# Nanobody design against a bacterial carrier domain-containing protein

The target, a bacterial carrier domain-containing protein: MGLDVVELVMAVEEEFSIEVNDEEAAQLATCGSLADYVVKQLRARGDTRTEDEVWTRLKDLIVEQLGVKADEVKREAKFYEDLGAG

The starting nanobody binder, numbered sequentially: QVQLQESGGGLVQPGGSLRLSCAASGRPISRYYTGWFRQAPGKGREFVASINGRIGTIDYTDSVKGRFTISRDNAKNTMYLQMNNLKPEDTATYYCARILYRSRITGGYKVTHWGQGTQVTVSS

Structure prediction before any mutation:
Amino acid sequence: MGLDVVELVMAVEEEFSIEVNDEEAAQLATCGSLADYVVKQLRARGDTRTEDEVWTRLKDLIVEQLGVKADEVKREAKFYEDLGAG
Amino acid sequence: QVQLQESGGGLVQPGGSLRLSCAASGRPISRYYTGWFRQAPGKGREFVASINGRIGTIDYTDSVKGRFTISRDNAKNTMYLQMNNLKPEDTATYYCARILYRSRITGGYKVTHWGQGTQVTVSS
Repeated sequence: MGLDVVELVMAVEEEFSIEVNDEEAAQLATCGSLADYVVKQLRARGDTRTEDEVWTRLKDLIVEQLGVKADEVKREAKFYEDLGAG
Repeated sequence: QVQLQESGGGLVQPGGSLRLSCAASGRPISRYYTGWFRQAPGKGREFVASINGRIGTIDYTDSVKGRFTISRDNAKNTMYLQMNNLKPEDTATYYCARILYRSRITGGYKVTHWGQGTQVTVSS
């Protein structure tokens, strides 16, 4: 897992007030899988933010931290292969 | 609830040294991206130094490289800024901060939480 992805995960942890252990982070290869993980963690604590609300914030984080265009951030996009995470 | 408390500011002569401390509450600083910013009178806040708590990556603004050192003590949940060879232009209110990210688009830092600030004055 590259430093870009580690930093993205840290921003996600801060933004959503969740923890993502290293083993789970290693399995989150796509934007969609990260979004699904965030929603799962929020639901576990009773947070009712919608999938769309989570996606919108997550997309903003990915755009800012990886320097990609918003239209490149699709659920199936892979951080490494598609978005150039190092 | 996150709280950041700076300490260690003061009046010092040019060439002197100070060590700033930032005590954090909540989650351990080893899991946060944190840093120091400063604001001189009549100016905006500017980046000074940052440390990524999880991976240990450190960054400094050019004007302090070689003079300031950012560090942390995870057992005390405290971040430090060692400031050596202080100059009048270092005079400012210094703030510790929790950083959400550094933008790859603008190069700027997005901060989620600020401390209250501690004054550093460098004067003859």

All structures and outcomes here are computed predictions, plausible but unverified by measurement.

Step 1. The binder receives Y to L at position 32, Y to V at 33, I to S at 55 and L to R at 100. Both tyrosines graze target M10, I55 meets target L3, V6 and E7, and L100 meets target A11, E14, E15 and L61. Predicted binding deteriorates sharply, and no reliable complex emerges. Losing nonpolar contact at 55 and 100 may contribute.

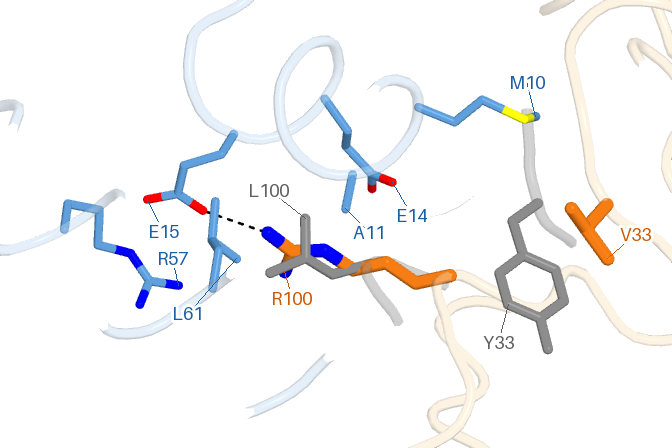
Binder L to R at 100 and Y to V at 33 near target M10, E14 and L61, with old side chains gray, new ones orange and target residues blue. Here and below, any dashes link polar atoms that lie close in one sampled model; the text follows the consensus of the predictions, so the two can differ.

Step 2. The replacements are I to E at position 55, L to P at 100, I to V at 105 and T to A at 112. Besides the contacts above, I105 rests against target V63 and E64, and T112 hydrogen-bonds to target E14. This is probably a much worse binder, with no dependable placement. Glutamate near target E7 could be repelled, and proline could distort CDR3, the third binding loop.

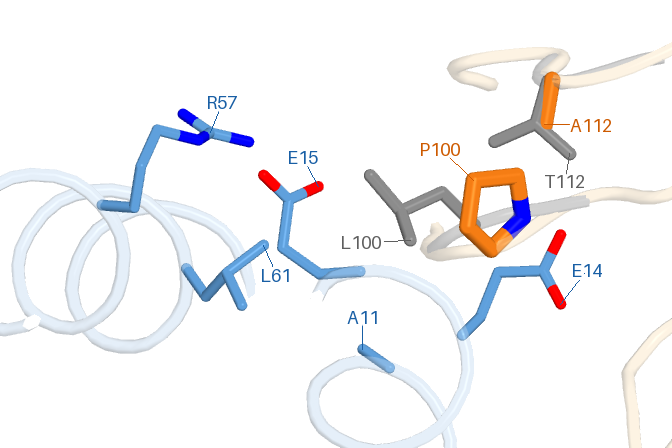
L to P at 100 and T to A at 112, overlaid on the parent's pose near target A11, E14 and L61.

Step 3. The replacements are R to W at position 27, L to K at 100, Y to N at 101 and R to N at 104. R27 skims target E13, I18 and E19; L100 and Y101 share target L61; R104 forms a salt bridge, a pairing of opposite charges, with target D4. The complex is expected to form less readily. K100 pairs with target E15 but sits near the like-charged target R57. The L61 contacts and D4 bridge disappear, perhaps outweighing N101's new hydrogen bond to target Q65.

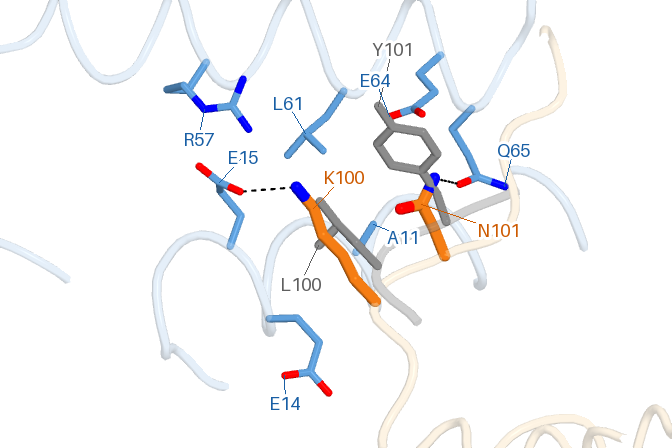
L to K at 100 and Y to N at 101 beside target E15, R57, L61 and Q65.

Step 4. The binder takes R to S at position 27, Y to W at 33, Y to P at 101 and R to Q at 102. Y101 lies against target L61, E64 and Q65, while the other three touch the target only lightly. These replacements likely disfavor complex formation strongly, leaving the binder's position uncertain. Proline in place of the ring at 101 is one suspect.

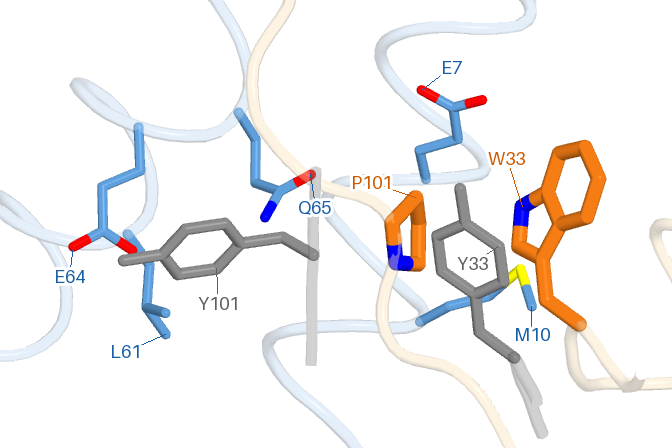
Y to P at 101 and Y to W at 33 near target E7, M10, L61 and Q65.

Step 5. The replacements are Y to R at position 32, R to K at 54, Y to F at 101 and T to V at 112. Y32 and T112 touch target E14, Y101 covers target L61, and R54 bridges to target E13 and D22. Predicted affinity hardly moves, so the parent sequence stays. R32 pairs with E13 and E14, and F101 keeps the ring's contacts, but binder positions 31 and 54 lose E13 and V112 loses steady contact. Gains and losses may cancel.

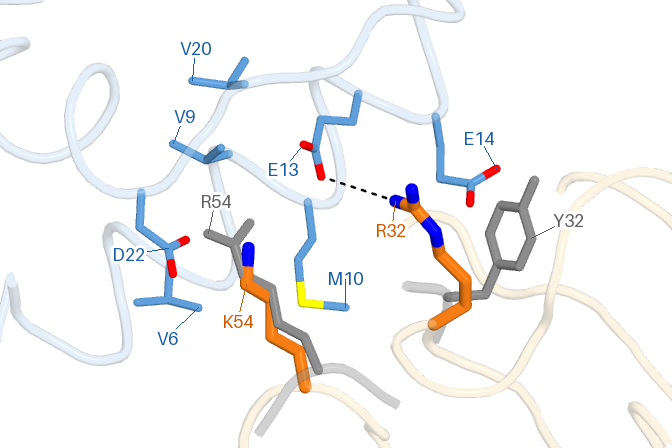
R to K at 54 and Y to R at 32 beside target M10, E13, E14 and D22.

Step 6. Next come R to N at position 31, N to Y at 52, L to K at 100 and S to T at 103. R31 pairs with target E13, N52 touches target M10, L100 reaches target A11 and L61, and S103 hydrogen-bonds to target E64. Modelled binding falls steeply, with no trustworthy arrangement. The lost charge at 31 or added bulk at 52 might contribute.

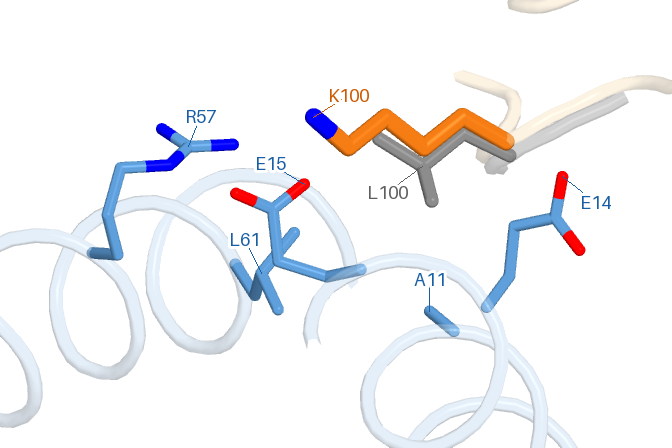
L to K at 100, overlaid on the parent's pose near target E15, R57 and L61.

Step 7. The single replacement is R to K at position 104. R104 pairs with target D4, rests on target Q65 and L66, and makes a backbone-to-backbone hydrogen bond with target E64. The result is probably a better binder and becomes the parent sequence. K104 keeps all these contacts, so they do not explain the gain.

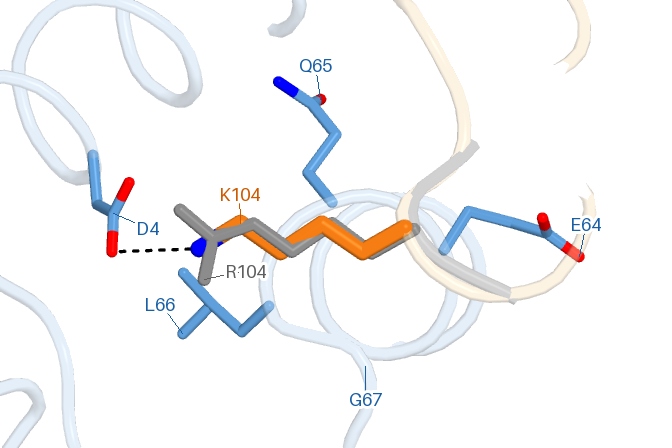
R to K at 104 beside target D4, E64, Q65 and L66.

Step 8. The same site undergoes K to V at position 104, where lysine links target D4 with the stretch from E64 to L66. The complex is predicted to form far less readily. Valine keeps the backbone bond and the Q65 and L66 contacts but loses the D4 salt bridge, suggesting that a long, positive side chain matters here.

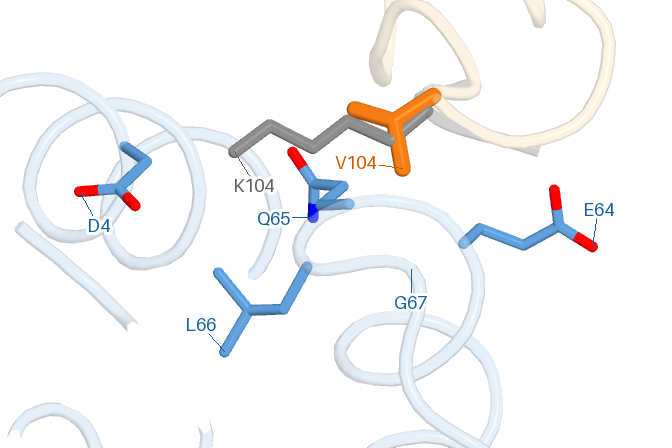
K to V at 104 beside target D4, E64, Q65 and L66.

Step 9. The replacements are R to K at position 54, I to N at 55, S to R at 103 and K to N at 104. R54 pairs with target E13 and D22, I55 covers target L3 and V6, S103 bonds to target E64, and K104 pairs with target D4. The set likely hinders complex formation severely, and no convincing complex appears. Asparagine at 104 cannot form a salt bridge, which may be part of the cause.

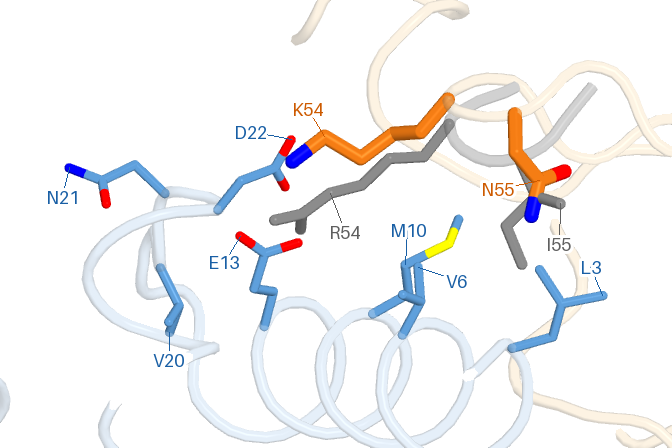
R to K at 54 and I to N at 55, overlaid on the parent's pose near target L3, V6, E13 and D22.

Step 10. The binder receives R to Q at position 54, R to W at 98, L to F at 100 and Y to D at 101. The arginines pair with target E13, D22 and E14, while L100 and Y101 contact target L61. Predicted affinity drops far, and the model cannot settle on a placement. Removing two positive charges and adding a negative one probably suits this acidic surface poorly.

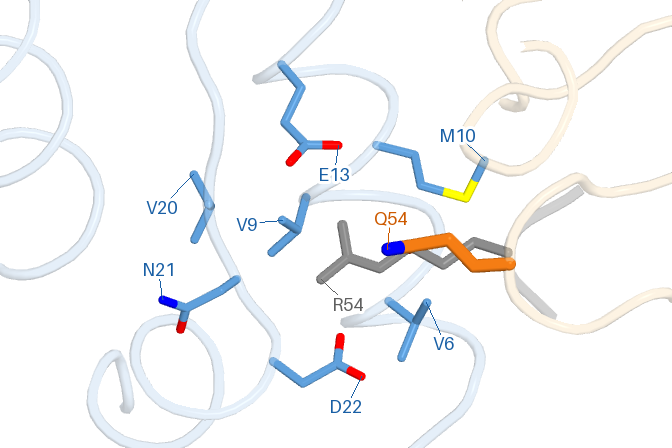
R to Q at 54, overlaid on the parent's pose near target M10, E13 and D22.

Step 11. The replacements are Y to F at position 32, Y to W at 33, R to K at 98 and H to K at 113. The tyrosines brush target M10, R98 pairs with target E14, and H113 grazes E14. Predicted binding improves, and all four enter the parent sequence. W33 now lies against target E7, K98 keeps the E14 bridge, and binder R27 gains one. F32 remains peripheral and K113 makes no lasting contact, while binder I55 loses E7 and T112 loses its hydrogen bond. The larger ring at 33 may help, but no replacement earns separate credit.

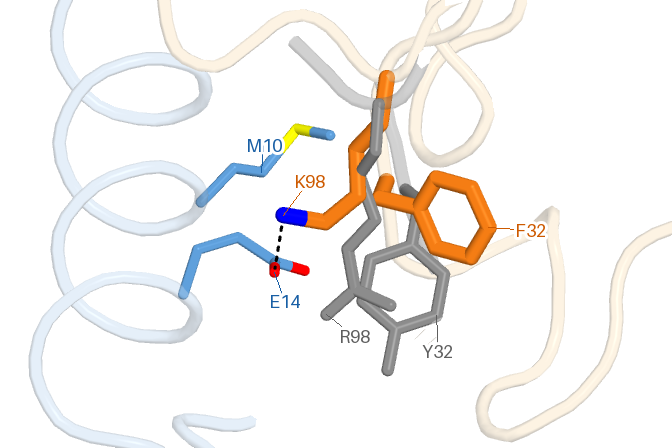
R to K at 98 and Y to F at 32 near target M10 and E14.

Step 12. The replacements are F to Y at position 32, W to Y at 33, K to R at 98 and K to R at 104. F32 skims target M10 and E14, W33 meets target E7, and the lysines pair with target E14 and D4. This is probably a much poorer binder. Position 33 loses E7, and binder R27 and R98 lack salt bridges to E14, which may explain the decline. Only K113 distinguishes this sequence from the start, so it appears insufficient for the earlier gain.

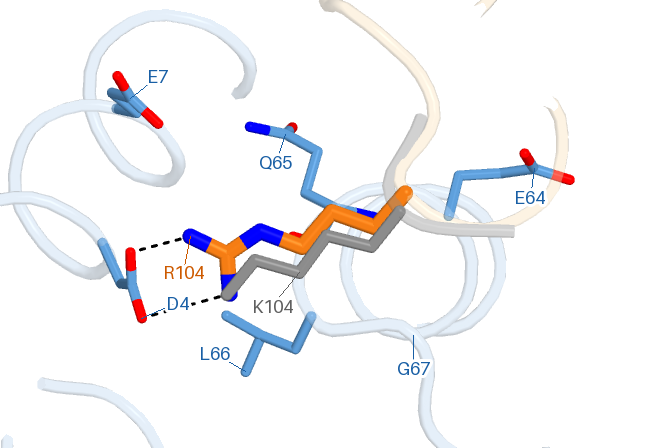
K to R at 104 beside target D4, E64, Q65 and L66.

Step 13. The binder takes R to S at position 27, R to G at 31, K to H at 98 and S to H at 103. The first three pair with target E13, E14 or both, and S103 bonds to target E64. The complex is expected to form much less readily, and its geometry is unresolved. Histidine is mostly neutral, so the glutamate pair probably loses several positive partners together.

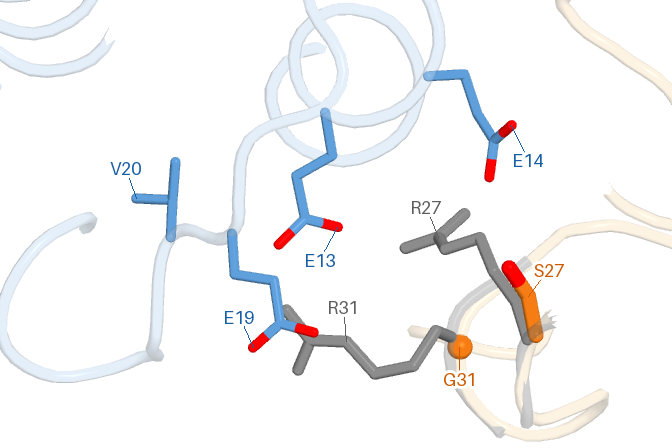
R to G at 31 and R to S at 27, overlaid on the parent's pose near target E13 and E14.

Step 14. The replacements are R to Y at position 54, I to L at 55, Y to H at 101 and K to P at 104. R54 and K104 pair with target acids, I55 touches target L3 and V6, and Y101 covers target L61. These changes likely disfavor complex formation heavily, with no credible docking. Lost charges may contribute, and proline lacks the backbone NH that could bond to the target.

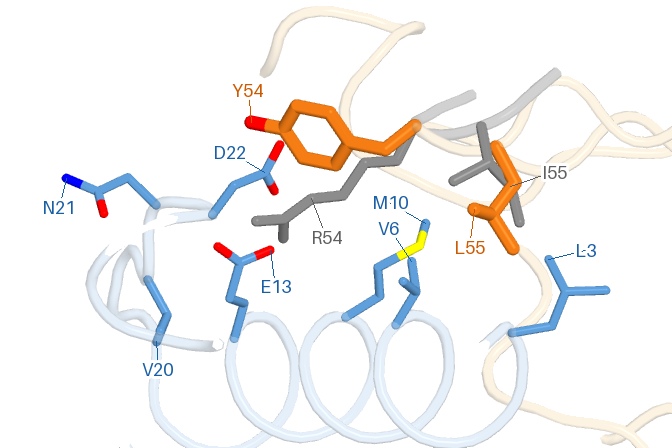
R to Y at 54 and I to L at 55, overlaid on the parent's pose near target L3, V6, E13 and D22.

Step 15. Next come R to I at position 27, N to Y at 52, T to L at 57 and K to N at 104. R27 pairs with target E13 and E14, N52 meets target M10, T57 grazes target L3, and K104 pairs with target D4. Computed affinity moves sharply downward, and the placement is unreliable. Losing positive charge at two separate sites is a plausible cause.

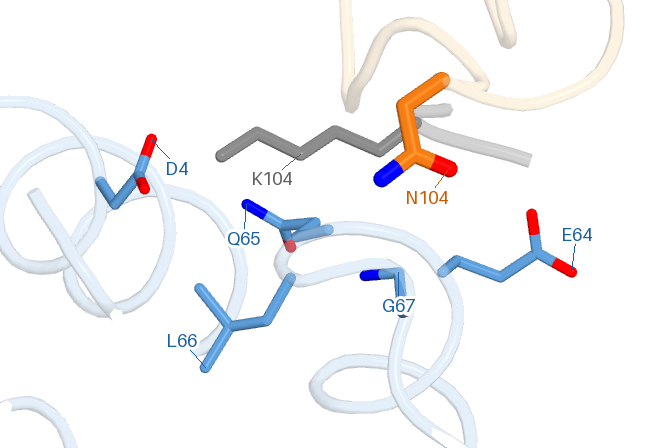
K to N at 104, overlaid on the parent's pose near target D4, E64 and Q65.

Step 16. The replacements are R to V at position 27, R to H at 31, F to Y at 32 and I to T at 55. Both arginines pair with target E13, F32 brushes target M10, and I55 covers target L3 and V6. Predicted binding deteriorates greatly, with no well-defined complex. Both charge pairing and nonpolar contact may suffer.

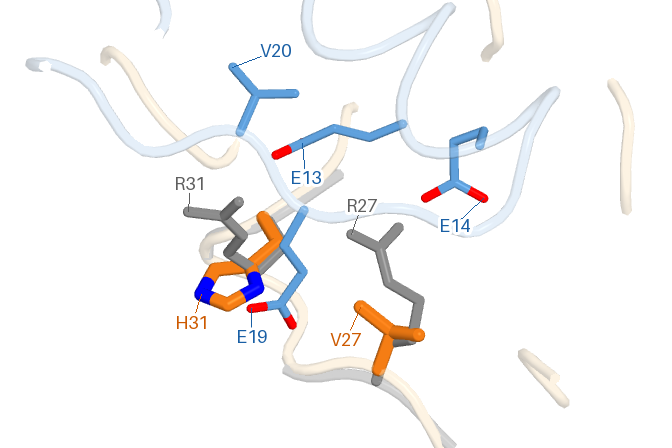
R to H at 31 and R to V at 27, overlaid on the parent's pose near target E13 and E14.

Step 17. The single replacement is W to R at position 33, where the ring rests against target E7. This is probably a far weaker binder. R33 forms a salt bridge with E7, and binder N52 adds a hydrogen bond to it. These gains do not explain the result; the broad ring may offer shape or loop support that arginine cannot.

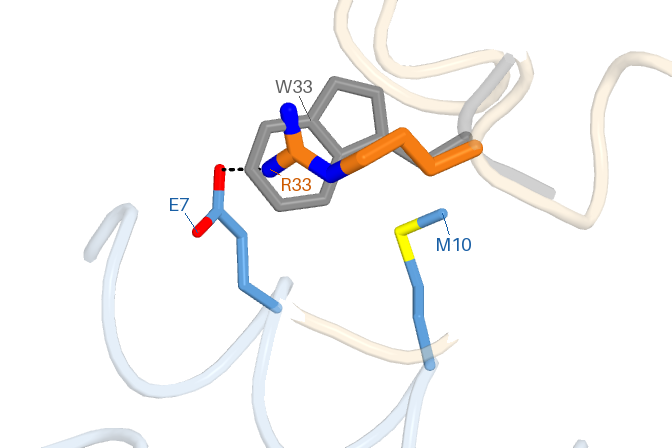
W to R at 33 beside target E7 and M10.

Step 18. The binder undergoes K to E at position 98, where lysine pairs with target E14. The complex is predicted to form far less readily, and no dependable arrangement is found. With only one change, the likeliest reason is that attraction to E14 becomes repulsion.

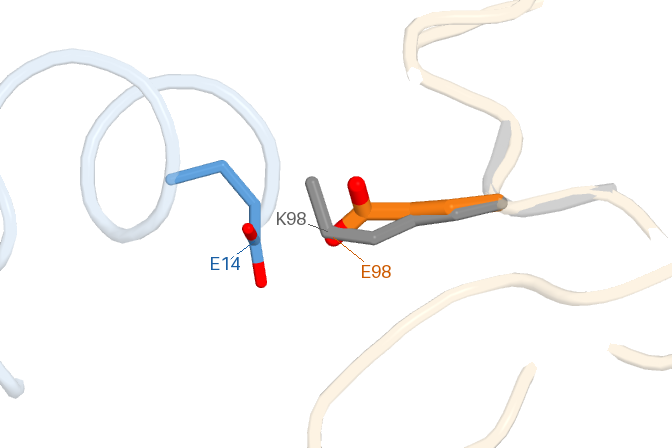
K to E at 98, overlaid on the parent's pose near target E14.

Step 19. The replacements are R to K at position 27, R to L at 31, K to R at 98 and S to P at 103. The first three face target E13 or E14 with salt bridges, and S103 bonds to target E64. The combination likely disfavors complex formation strongly, leaving the binding geometry unclear. Leucine removes a charge and proline a hydroxyl, and either could matter.

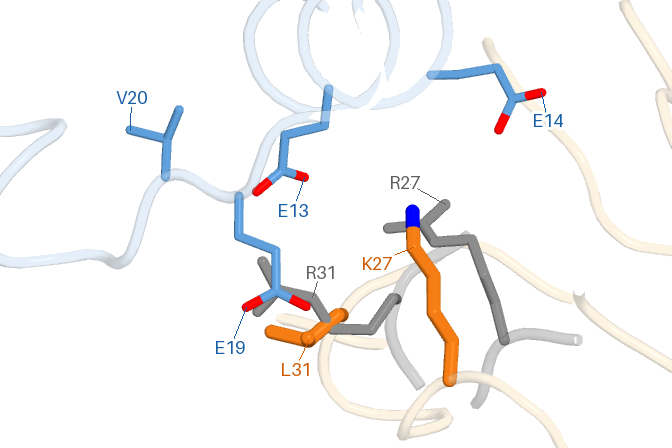
R to L at 31 and R to K at 27 near target E13 and E14.

The best design comes from step 11 and carries F32, W33, K98, K104 and K113. It is predicted to bind better than the start, with moderate confidence in its interface.

Its sequence: QVQLQESGGGLVQPGGSLRLSCAASGRPISRFWTGWFRQAPGKGREFVASINGRIGTIDYTDSVKGRFTISRDNAKNTMYLQMNNLKPEDTATYYCAKILYRSKITGGYKVTKWGQGTQVTVSS

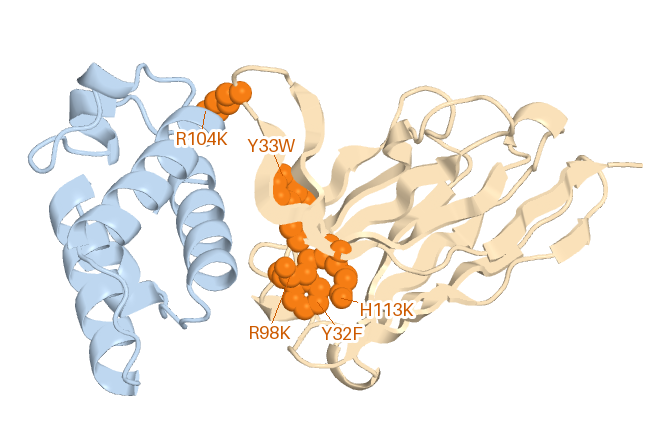
The final complex, with the target pale blue, the binder pale orange and side chains that differ from the start as orange spheres.

The predictions favor a binder that meets this target's acids with well-placed positive charges: R27, R31 and K98 at target E13 and E14, R54 at target E13 and D22, and K104 at target D4. Single replacements support lysine over arginine or valine at 104, lysine over glutamate at 98, and tryptophan over arginine at 33, against target E7.

The remaining preferences are less certain because they rest on contacts and combined replacements. They favor nonpolar side chains at 55 for target L3 and V6, at 100 for target A11, and at 105 for target V63. An aromatic ring at 101 covers target L61, while the small polar N52 and S103 meet target M10 and E64. The predictions argue against removing or reversing the paired charges, placing proline in the contacting part of CDR3, and trading a well-seated ring for a salt bridge merely because an acid is nearby.